Student: How can a binder suit a site where oily and aromatic side chains sit among charges of both signs? The target is a cytidyltransferase-like domain-containing protein, and the minibinder has 86 residues.

Target sequence: MSLIEYKSCYFTFGRFQPCTIGHADNFANLKKIAGTNDYRIYISQSVDTKGNNPLPADVKLTYMNKSLPEHRGKIFSSATAKDPVTILQELQSLGYDNAYFVVGSDRVPAMQWIKKYNGKDFVFNELDVISSGDRDADGDTFAISGTKMRRAAFAGDFKTFRTGIPTALTDTDCKKLMKEIQTRLPANFK

Starting binder: SKAIAIAKDQLIDLYFEAKHLRRKIRKLKEEIANNGGASKETHEELARSQKKLKELIAEEKRIMHKHFGPGTDDDNLKKVVFDFFD

Computed backbone of the complex, before any changes:
């Protein structure tokens, strides 16, 4: 019956070094917010030898796909779509009329700047930054941090590492992921 | 801390505005190179964009120095910005 419908995409973006159960919660919220609309999880391309970004994007993508089977086909690595502006340019090229950047509630104000480039770097009928959910209720330090996981990997502490990684990733693959991180961290990592 | 959170928000805005200007400057330079001395308006826009970029970089450094100490480099700025996406 509808002759013309706006095509919408909800997206998020992050480093995921590695992807944790906290990130998985955010992606579940992204999917819920998107409803029947498309959603996309974009990963950063940054790699360094200083301990902040040990995993190359292809390794990250491999383990994220295994960790997040419920998001199969929704996790994207792109050499050109590597920050919010270039991601929005990609979404425009894919034919989306509306785009929604989903971030944590505390980060919504900081990301409003992308809207001033609508009509300049890209064009959308509707572009907004929206909250993934108000999930600070249990304290400021609830979330498992990527830094904590990289520290556990450096120490060879699988017990701690396992606790922060989605359970869909098998113990065998989780050990492999931990080793991928451990071997890429600098010897002076703290 | 509230002051550090405000500084991080400012740095994120400045960082992406600077990236926007760098892309714009690259396109203007390509237009000039490809069109054999493009319009006066193109040259003036390039000069305005370069001046604005210089101002943004100076403000980035000022905020980084104030809240994170002297000796900031691009890696330190990137870490602050991309920790936001962690």
């Amino acid at each position: 019956m509808s002759l013309i419908e706006y095509k919408s995409c909800y997206f998020t973006f992050g480093r995921f070094q590695p992807c944790t159960i906290g990130h998985a919660d955010n992606f579940a919220n992204l999917k819920k917010i998107a409803g029947t609309n498309d959603y996309r999880i974009y990963i950063s391309q940054s790699v360094d030898t200083k301990g902040n970004n040990p995993l190359p994007a292809d390794v990250k993508l491999t383990y994220m796909n295994k960790s997040l089977p419920e998001h199969r086909g929704k996790i994207f690595s792109s050499a050109t779509a590597k920050d919010p502006v270039t991601i929005l340019q990609e979404l425009q090229s894919l034919g989306y009329d509306n785009a929604y950047f989903v971030v944590g509630s505390d980060r919504v104000p900081a990301m409003q700047w992308i809207k001033k480039y609508n009509g300049k770097d890209f064009v959308f009928n509707e572009l907004d930054v929206i909250s993934s959910g108000d999930r600070d209720a249990d304290g400021d330090t609830f979330a498992i941090s990527g830094t904590k996981m990289r520290r556990a990997a450096f120490a060879g502490d699988f017990k701690t590492f396992r606790t922060g990684i989605p359970t869909a990733l098998t113990d065998t693959d989780c050990k492999k992921l931990m080793k991928e991180i451990q071997t890429r961290l600098p010897a002076n990592f703290k | 801390s509230k002051a550090i959170a405000i500084a991080k928000d400012q740095l994120i805005d400045l960082y992406f505005e600077a990236k926007h200007l760098r892309r714009k400057i690259r396109k203007l330079k390509e237009e000039i190179a490809n069109n054999g001395g493009a319009s006066k308006e193109t040259h003036e826009e390039l000069a305005r964009s370069q001046k604005k970029l210089k101002e943004l970089i100076a403000e980035e450094k000022r905020i980084m120095h104030k809240h994170f100490g002297p000796g900031t480099d691009d890696d330190n700025l990137k870490k602050v910005v991309f920790d936001f996406f962690d």

Tutor: It has to cover nonpolar surface while leaving charged groups with partners or water. All the structures and binding effects we discuss are computed predictions, not measurements.

Student: What does D86T do, in the loop at the binder's tip?

Tutor: That design ranks lower than the start. Asp86 lies against the target's Arg15 and forms a salt bridge with it. With threonine, the binder cannot be placed reliably, plausibly because a neutral side chain cannot replace that charge pair.

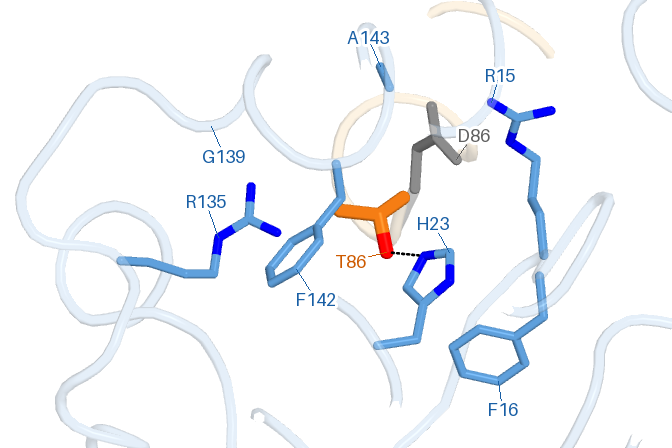
D86T near the target's Arg15, Phe16 and His23, with the old side chain gray, the new one orange and target residues blue. Here and below, any dashes link polar atoms that lie close in one sampled model; a bond that most other predictions lack is treated as absent in the text.

Student: And F16L, in the binder's first helix?

Tutor: It ranks lower than the start too. The binder's Phe16 rests on the target's Asp83, Pro84 and Trp113. Leucine is still oily but lacks the broad, flat ring, which may be what this surface needs. Its own contacts are uncertain.

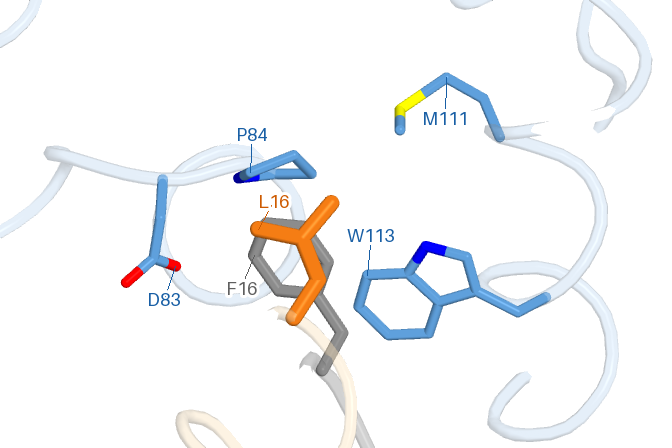
F16L beside the target's Asp83, Pro84, Met111 and Trp113.

Student: What about F85S, in the third helix?

Tutor: Serine ranks lower than the starting phenylalanine. Phe85 nestles among the target's Phe13, Pro84 and Met111, and its backbone hydrogen-bonds to that of target Arg15. No dependable arrangement emerges for serine, but a small polar group would probably leave this nonpolar pocket unfilled.

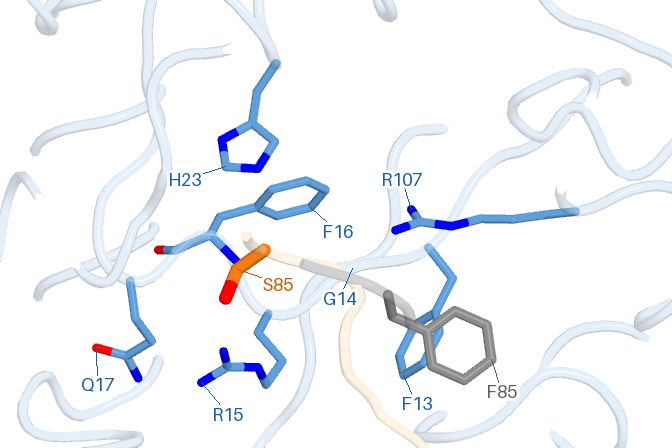
F85S laid onto the earlier design's pose, near the target's Phe13, Gly14 and Arg15.

Student: How does F85L compare?

Tutor: It also ranks lower than the start, and how it docks is unclear. Leucine is hydrophobic, so I infer that the pocket needs phenylalanine's size or shape as well.

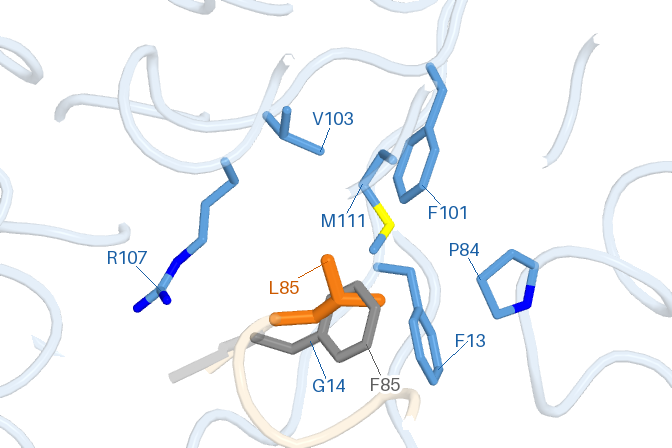
F85L among the target's Phe13, Pro84, Phe101 and Met111.

Student: And F85Y?

Tutor: Again the design ranks lower, with no trustworthy placement. Tyrosine keeps the ring but adds a hydroxyl, which may be crowded or lack a partner there. The start remains the best design so far.

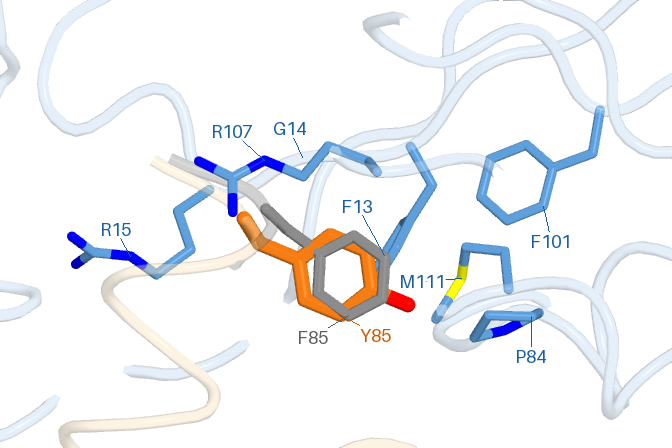
F85Y with the target's Phe13, Pro84, Phe101 and Met111.

Student: What happens with I12L, in the first helix?

Tutor: It ranks far higher and becomes the best design so far. Ile12 touches the target's Trp113, while Leu12 reaches both Trp113 and Ala110. Moving the branch away from the backbone probably fits this patch better, and leucine generally suits helices. The gain comes despite losses elsewhere, including a salt bridge from binder Asp13 to target Lys116.

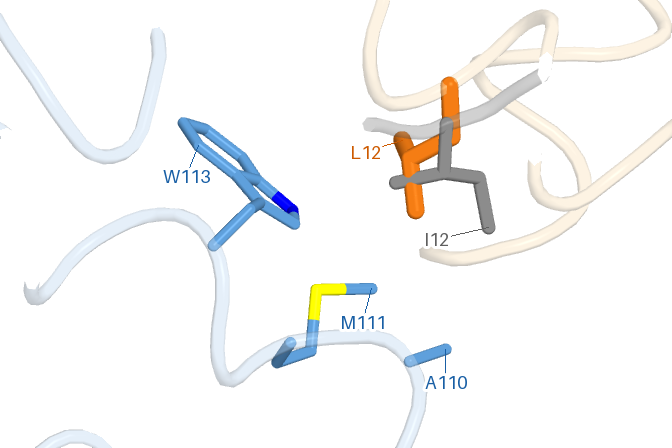
I12L beside the target's Ala110, Met111 and Trp113.

Student: With Leu12 kept, what does D83Q do in the binder's third helix?

Tutor: The ranking is about the same. The binder's Asp83 forms a salt bridge with target Arg15, whereas Gln83 makes a backbone hydrogen bond to target Arg107. One interaction may offset the other. This design is not carried forward.

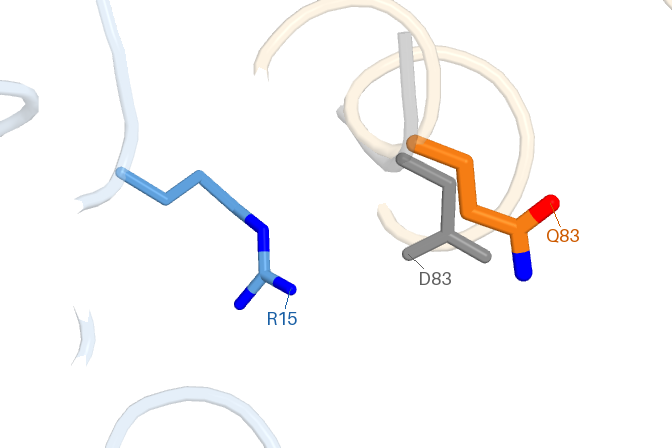
D83Q near the target's Arg15.

Student: What about L56T, in the second helix?

Tutor: This one ranks higher, so Thr56 joins Leu12 in the best design so far. Neither leucine nor threonine makes lasting contact with the target here, so the contacts do not explain the gain.

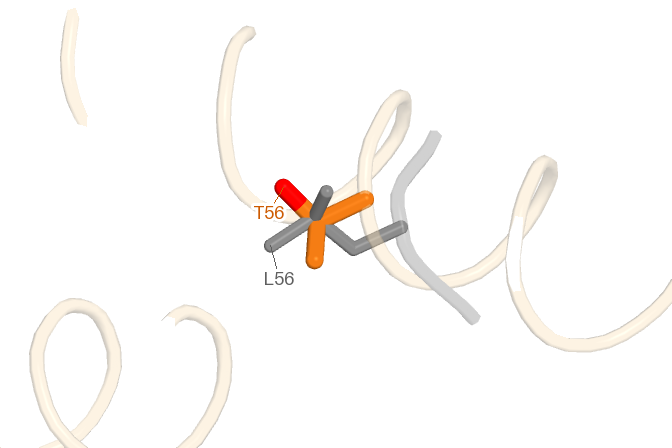
L56T, with no target residue close enough to be drawn.

Student: Suppose K79E and D83Q are made together, both in the third helix?

Tutor: The pair ranks higher, and both mutations are kept. Lys79 lies against the target's Asn52. Glu79 retains that contact and adds a salt bridge to target Arg15, although it comes close to the negative charge of target Asp48. Gln83 gives up the old bridge to Arg15 and only grazes the target, while binder Arg23 gains contact with target Val85.

The charge reversal is a plausible cause, since D83Q alone changes little in an earlier design. But K79E never appears alone, so the credit belongs to the pair.

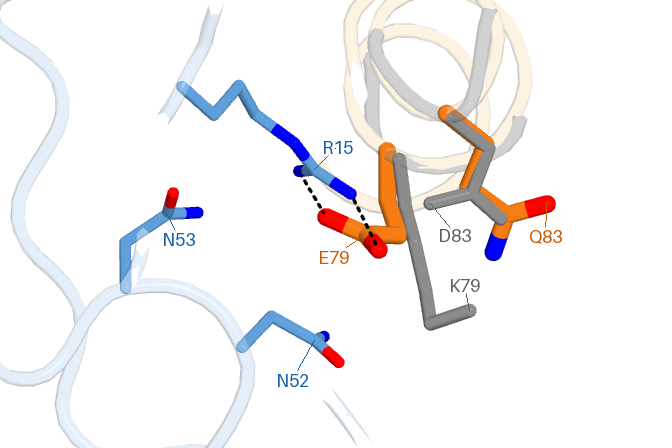
K79E and D83Q near the target's Arg15, Asn52 and Asn53.

Student: How does F84H fare, in the same helix?

Tutor: It ranks about level with the best design so far, and Phe84 stays. Histidine preserves the backbone hydrogen bond to target Arg107 and the contact with Met111, but loses Ala110. Binder Arg23 also slips off target Val85. This position seems to tolerate a more polar ring.

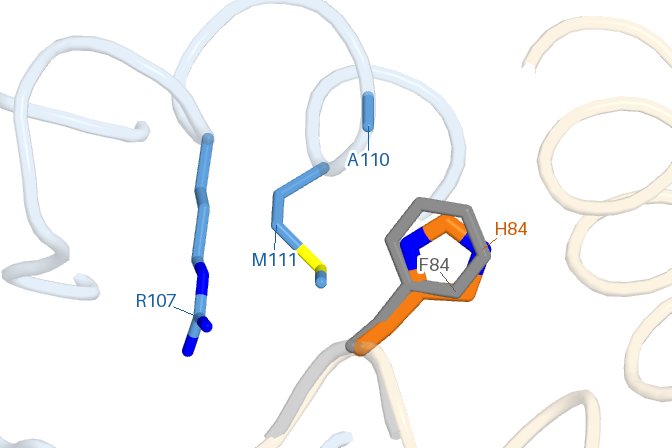
F84H beside the target's Arg107, Ala110 and Met111.

Student: Back in the first helix, what does F16P do?

Tutor: It ranks far lower, and its bound arrangement is unresolved. Proline removes the ring that covers the target's Asp83, Pro84 and Trp113. It also lacks the backbone NH that a helix uses for hydrogen bonding, so it may distort the binder.

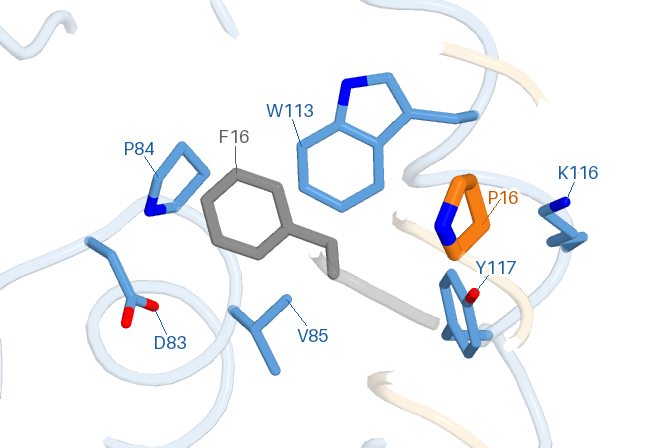
F16P laid onto the earlier design's pose, near the target's Asp83, Pro84 and Trp113.

Student: And F16G combined with F82A, in the third helix?

Tutor: Together they rank far lower than the best design so far. Gly16 only brushes the target's Trp113 and Tyr117. Phe82 sits against target Phe13 and Arg15, with a backbone hydrogen bond to the latter, while Ala82 keeps just the packing against Arg15. New polar contacts, including a salt bridge from binder Lys19 to target Asp83, do not compensate. Lost aromatic surface is the likely cause, though the two mutations cannot be separated.

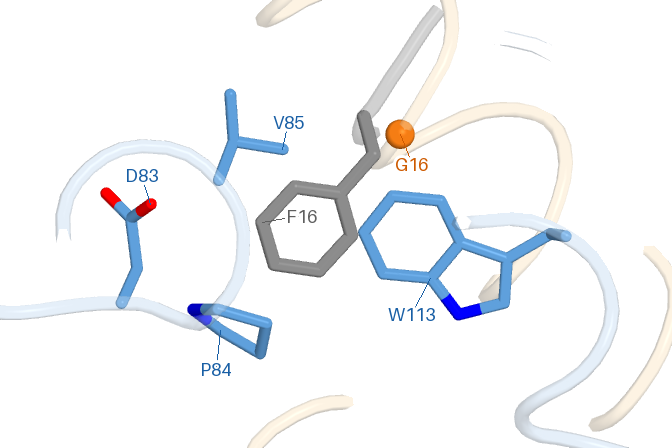
F16G near the target's Asp83, Pro84, Val85 and Trp113.

Student: What comes of D13E, in the first helix?

Tutor: Its rank is essentially unchanged, so Asp13 stays. Aspartate scarcely reaches the target's Trp113, while the longer glutamate leans against it. That added contact brings no clear predicted benefit.

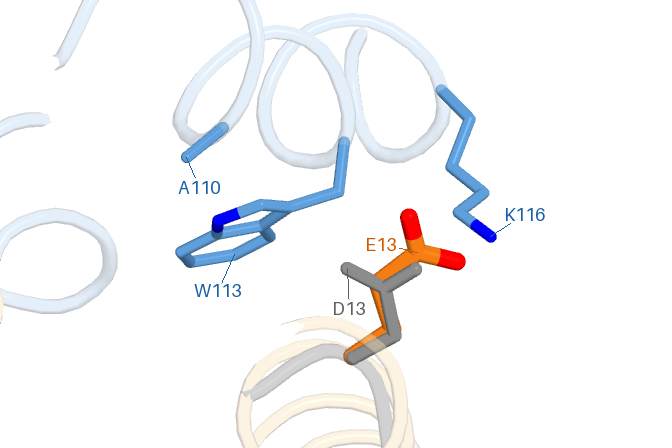
D13E beside the target's Ala110, Trp113 and Lys116.

Student: What about D86Y, at the binder's tip?

Tutor: Tyrosine ranks lower than the best design so far. It touches the target's Phe16, His23, Asn26, Val103 and Gly104, and hydrogen-bonds to Asn26, Ser132 and the Gly104 backbone. Binder Phe85 also gains contact with target Phe101. However, target Arg15 loses both its salt bridge to Asp86 and its backbone hydrogen bond to Phe85. Taken with D86T, this suggests that engaging Arg15 matters more than adding contacts.

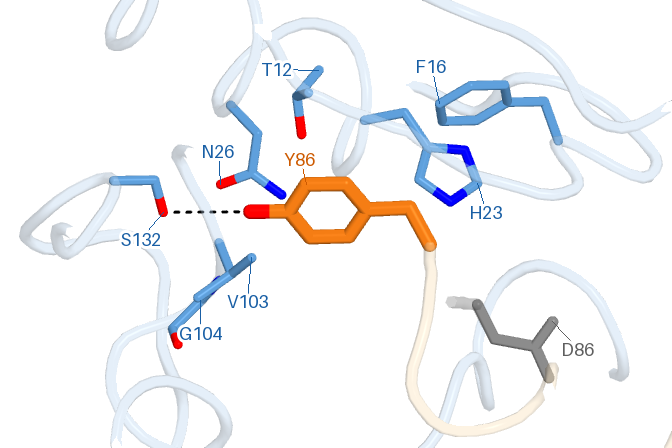
D86Y among the target's Phe16, His23, Asn26, Val103, Gly104 and Ser132.

Student: How do R23N and E79F do together, in the first and third helices?

Tutor: That design ranks far lower. Binder Arg23 rests on target Val85 and forms a salt bridge with Asp121, which the shorter, neutral Asn23 hardly reaches. Phe79 still meets target Asn52 but cannot pair with Arg15's charge, and binder Phe82 loses its backbone hydrogen bond to that arginine. Binder Lys19 gains a bridge to target Asp83. The lost charge pairs probably outweigh it, but neither mutation can be blamed alone.

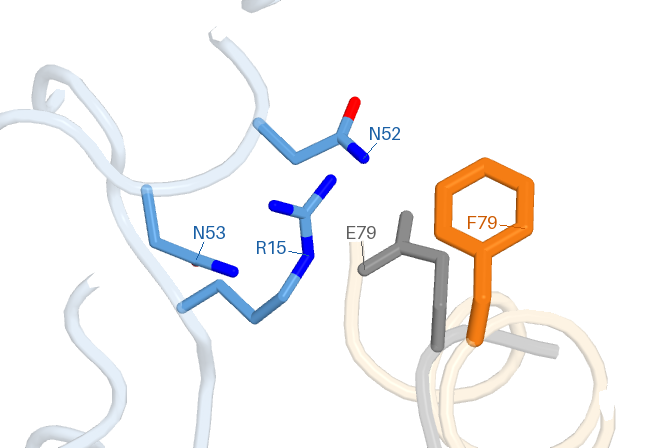
E79F near the target's Arg15, Asn52 and Asn53.

Student: Which design is best overall?

Tutor: The one carrying I12L, L56T, K79E and D83Q. It ranks far higher than the start, and its interface is predicted with confidence.

Its sequence: SKAIAIAKDQLLDLYFEAKHLRRKIRKLKEEIANNGGASKETHEELARSQKKLKETIAEEKRIMHKHFGPGTDDDNLKEVVFQFFD

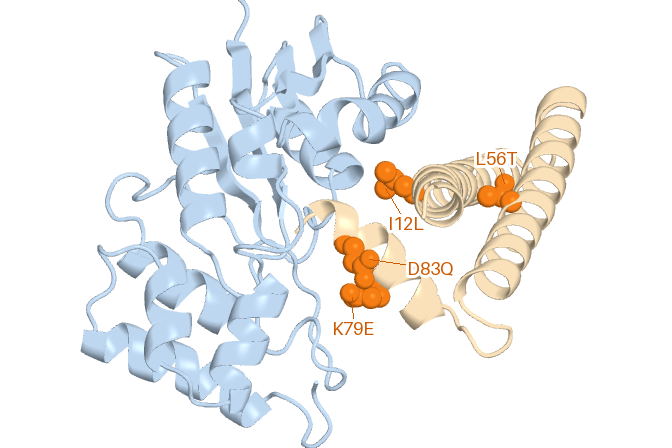
The whole final complex, with the target pale blue, the binder pale orange and side chains that differ from the start as orange spheres.

Student: So what does this target want from a binder?

Tutor: The predictions favor closely fitted nonpolar side chains bordered by complementary charges. On the first helix, that means Leu12 against the target's Ala110, Met111 and Trp113, and Phe16 over its Pro84 and Trp113. On the third, it means Phe85 among the target's Phe13, Pro84 and Met111, followed by Asp86 paired with target Arg15.

With less certainty, because the evidence comes from paired mutations, they favor the binder's aromatic Phe82, an acidic Glu79 facing target Arg15 alongside binder Gln83, and a basic Arg23 facing target Asp121. Thr56 is preferred away from the interface, and binder positions 13, 83 and 84 allow some variation.

They disfavor replacing the binder's Phe16 or Phe85, even with leucine, putting proline or glycine at position 16, and trading Asp86's salt bridge for broader contact.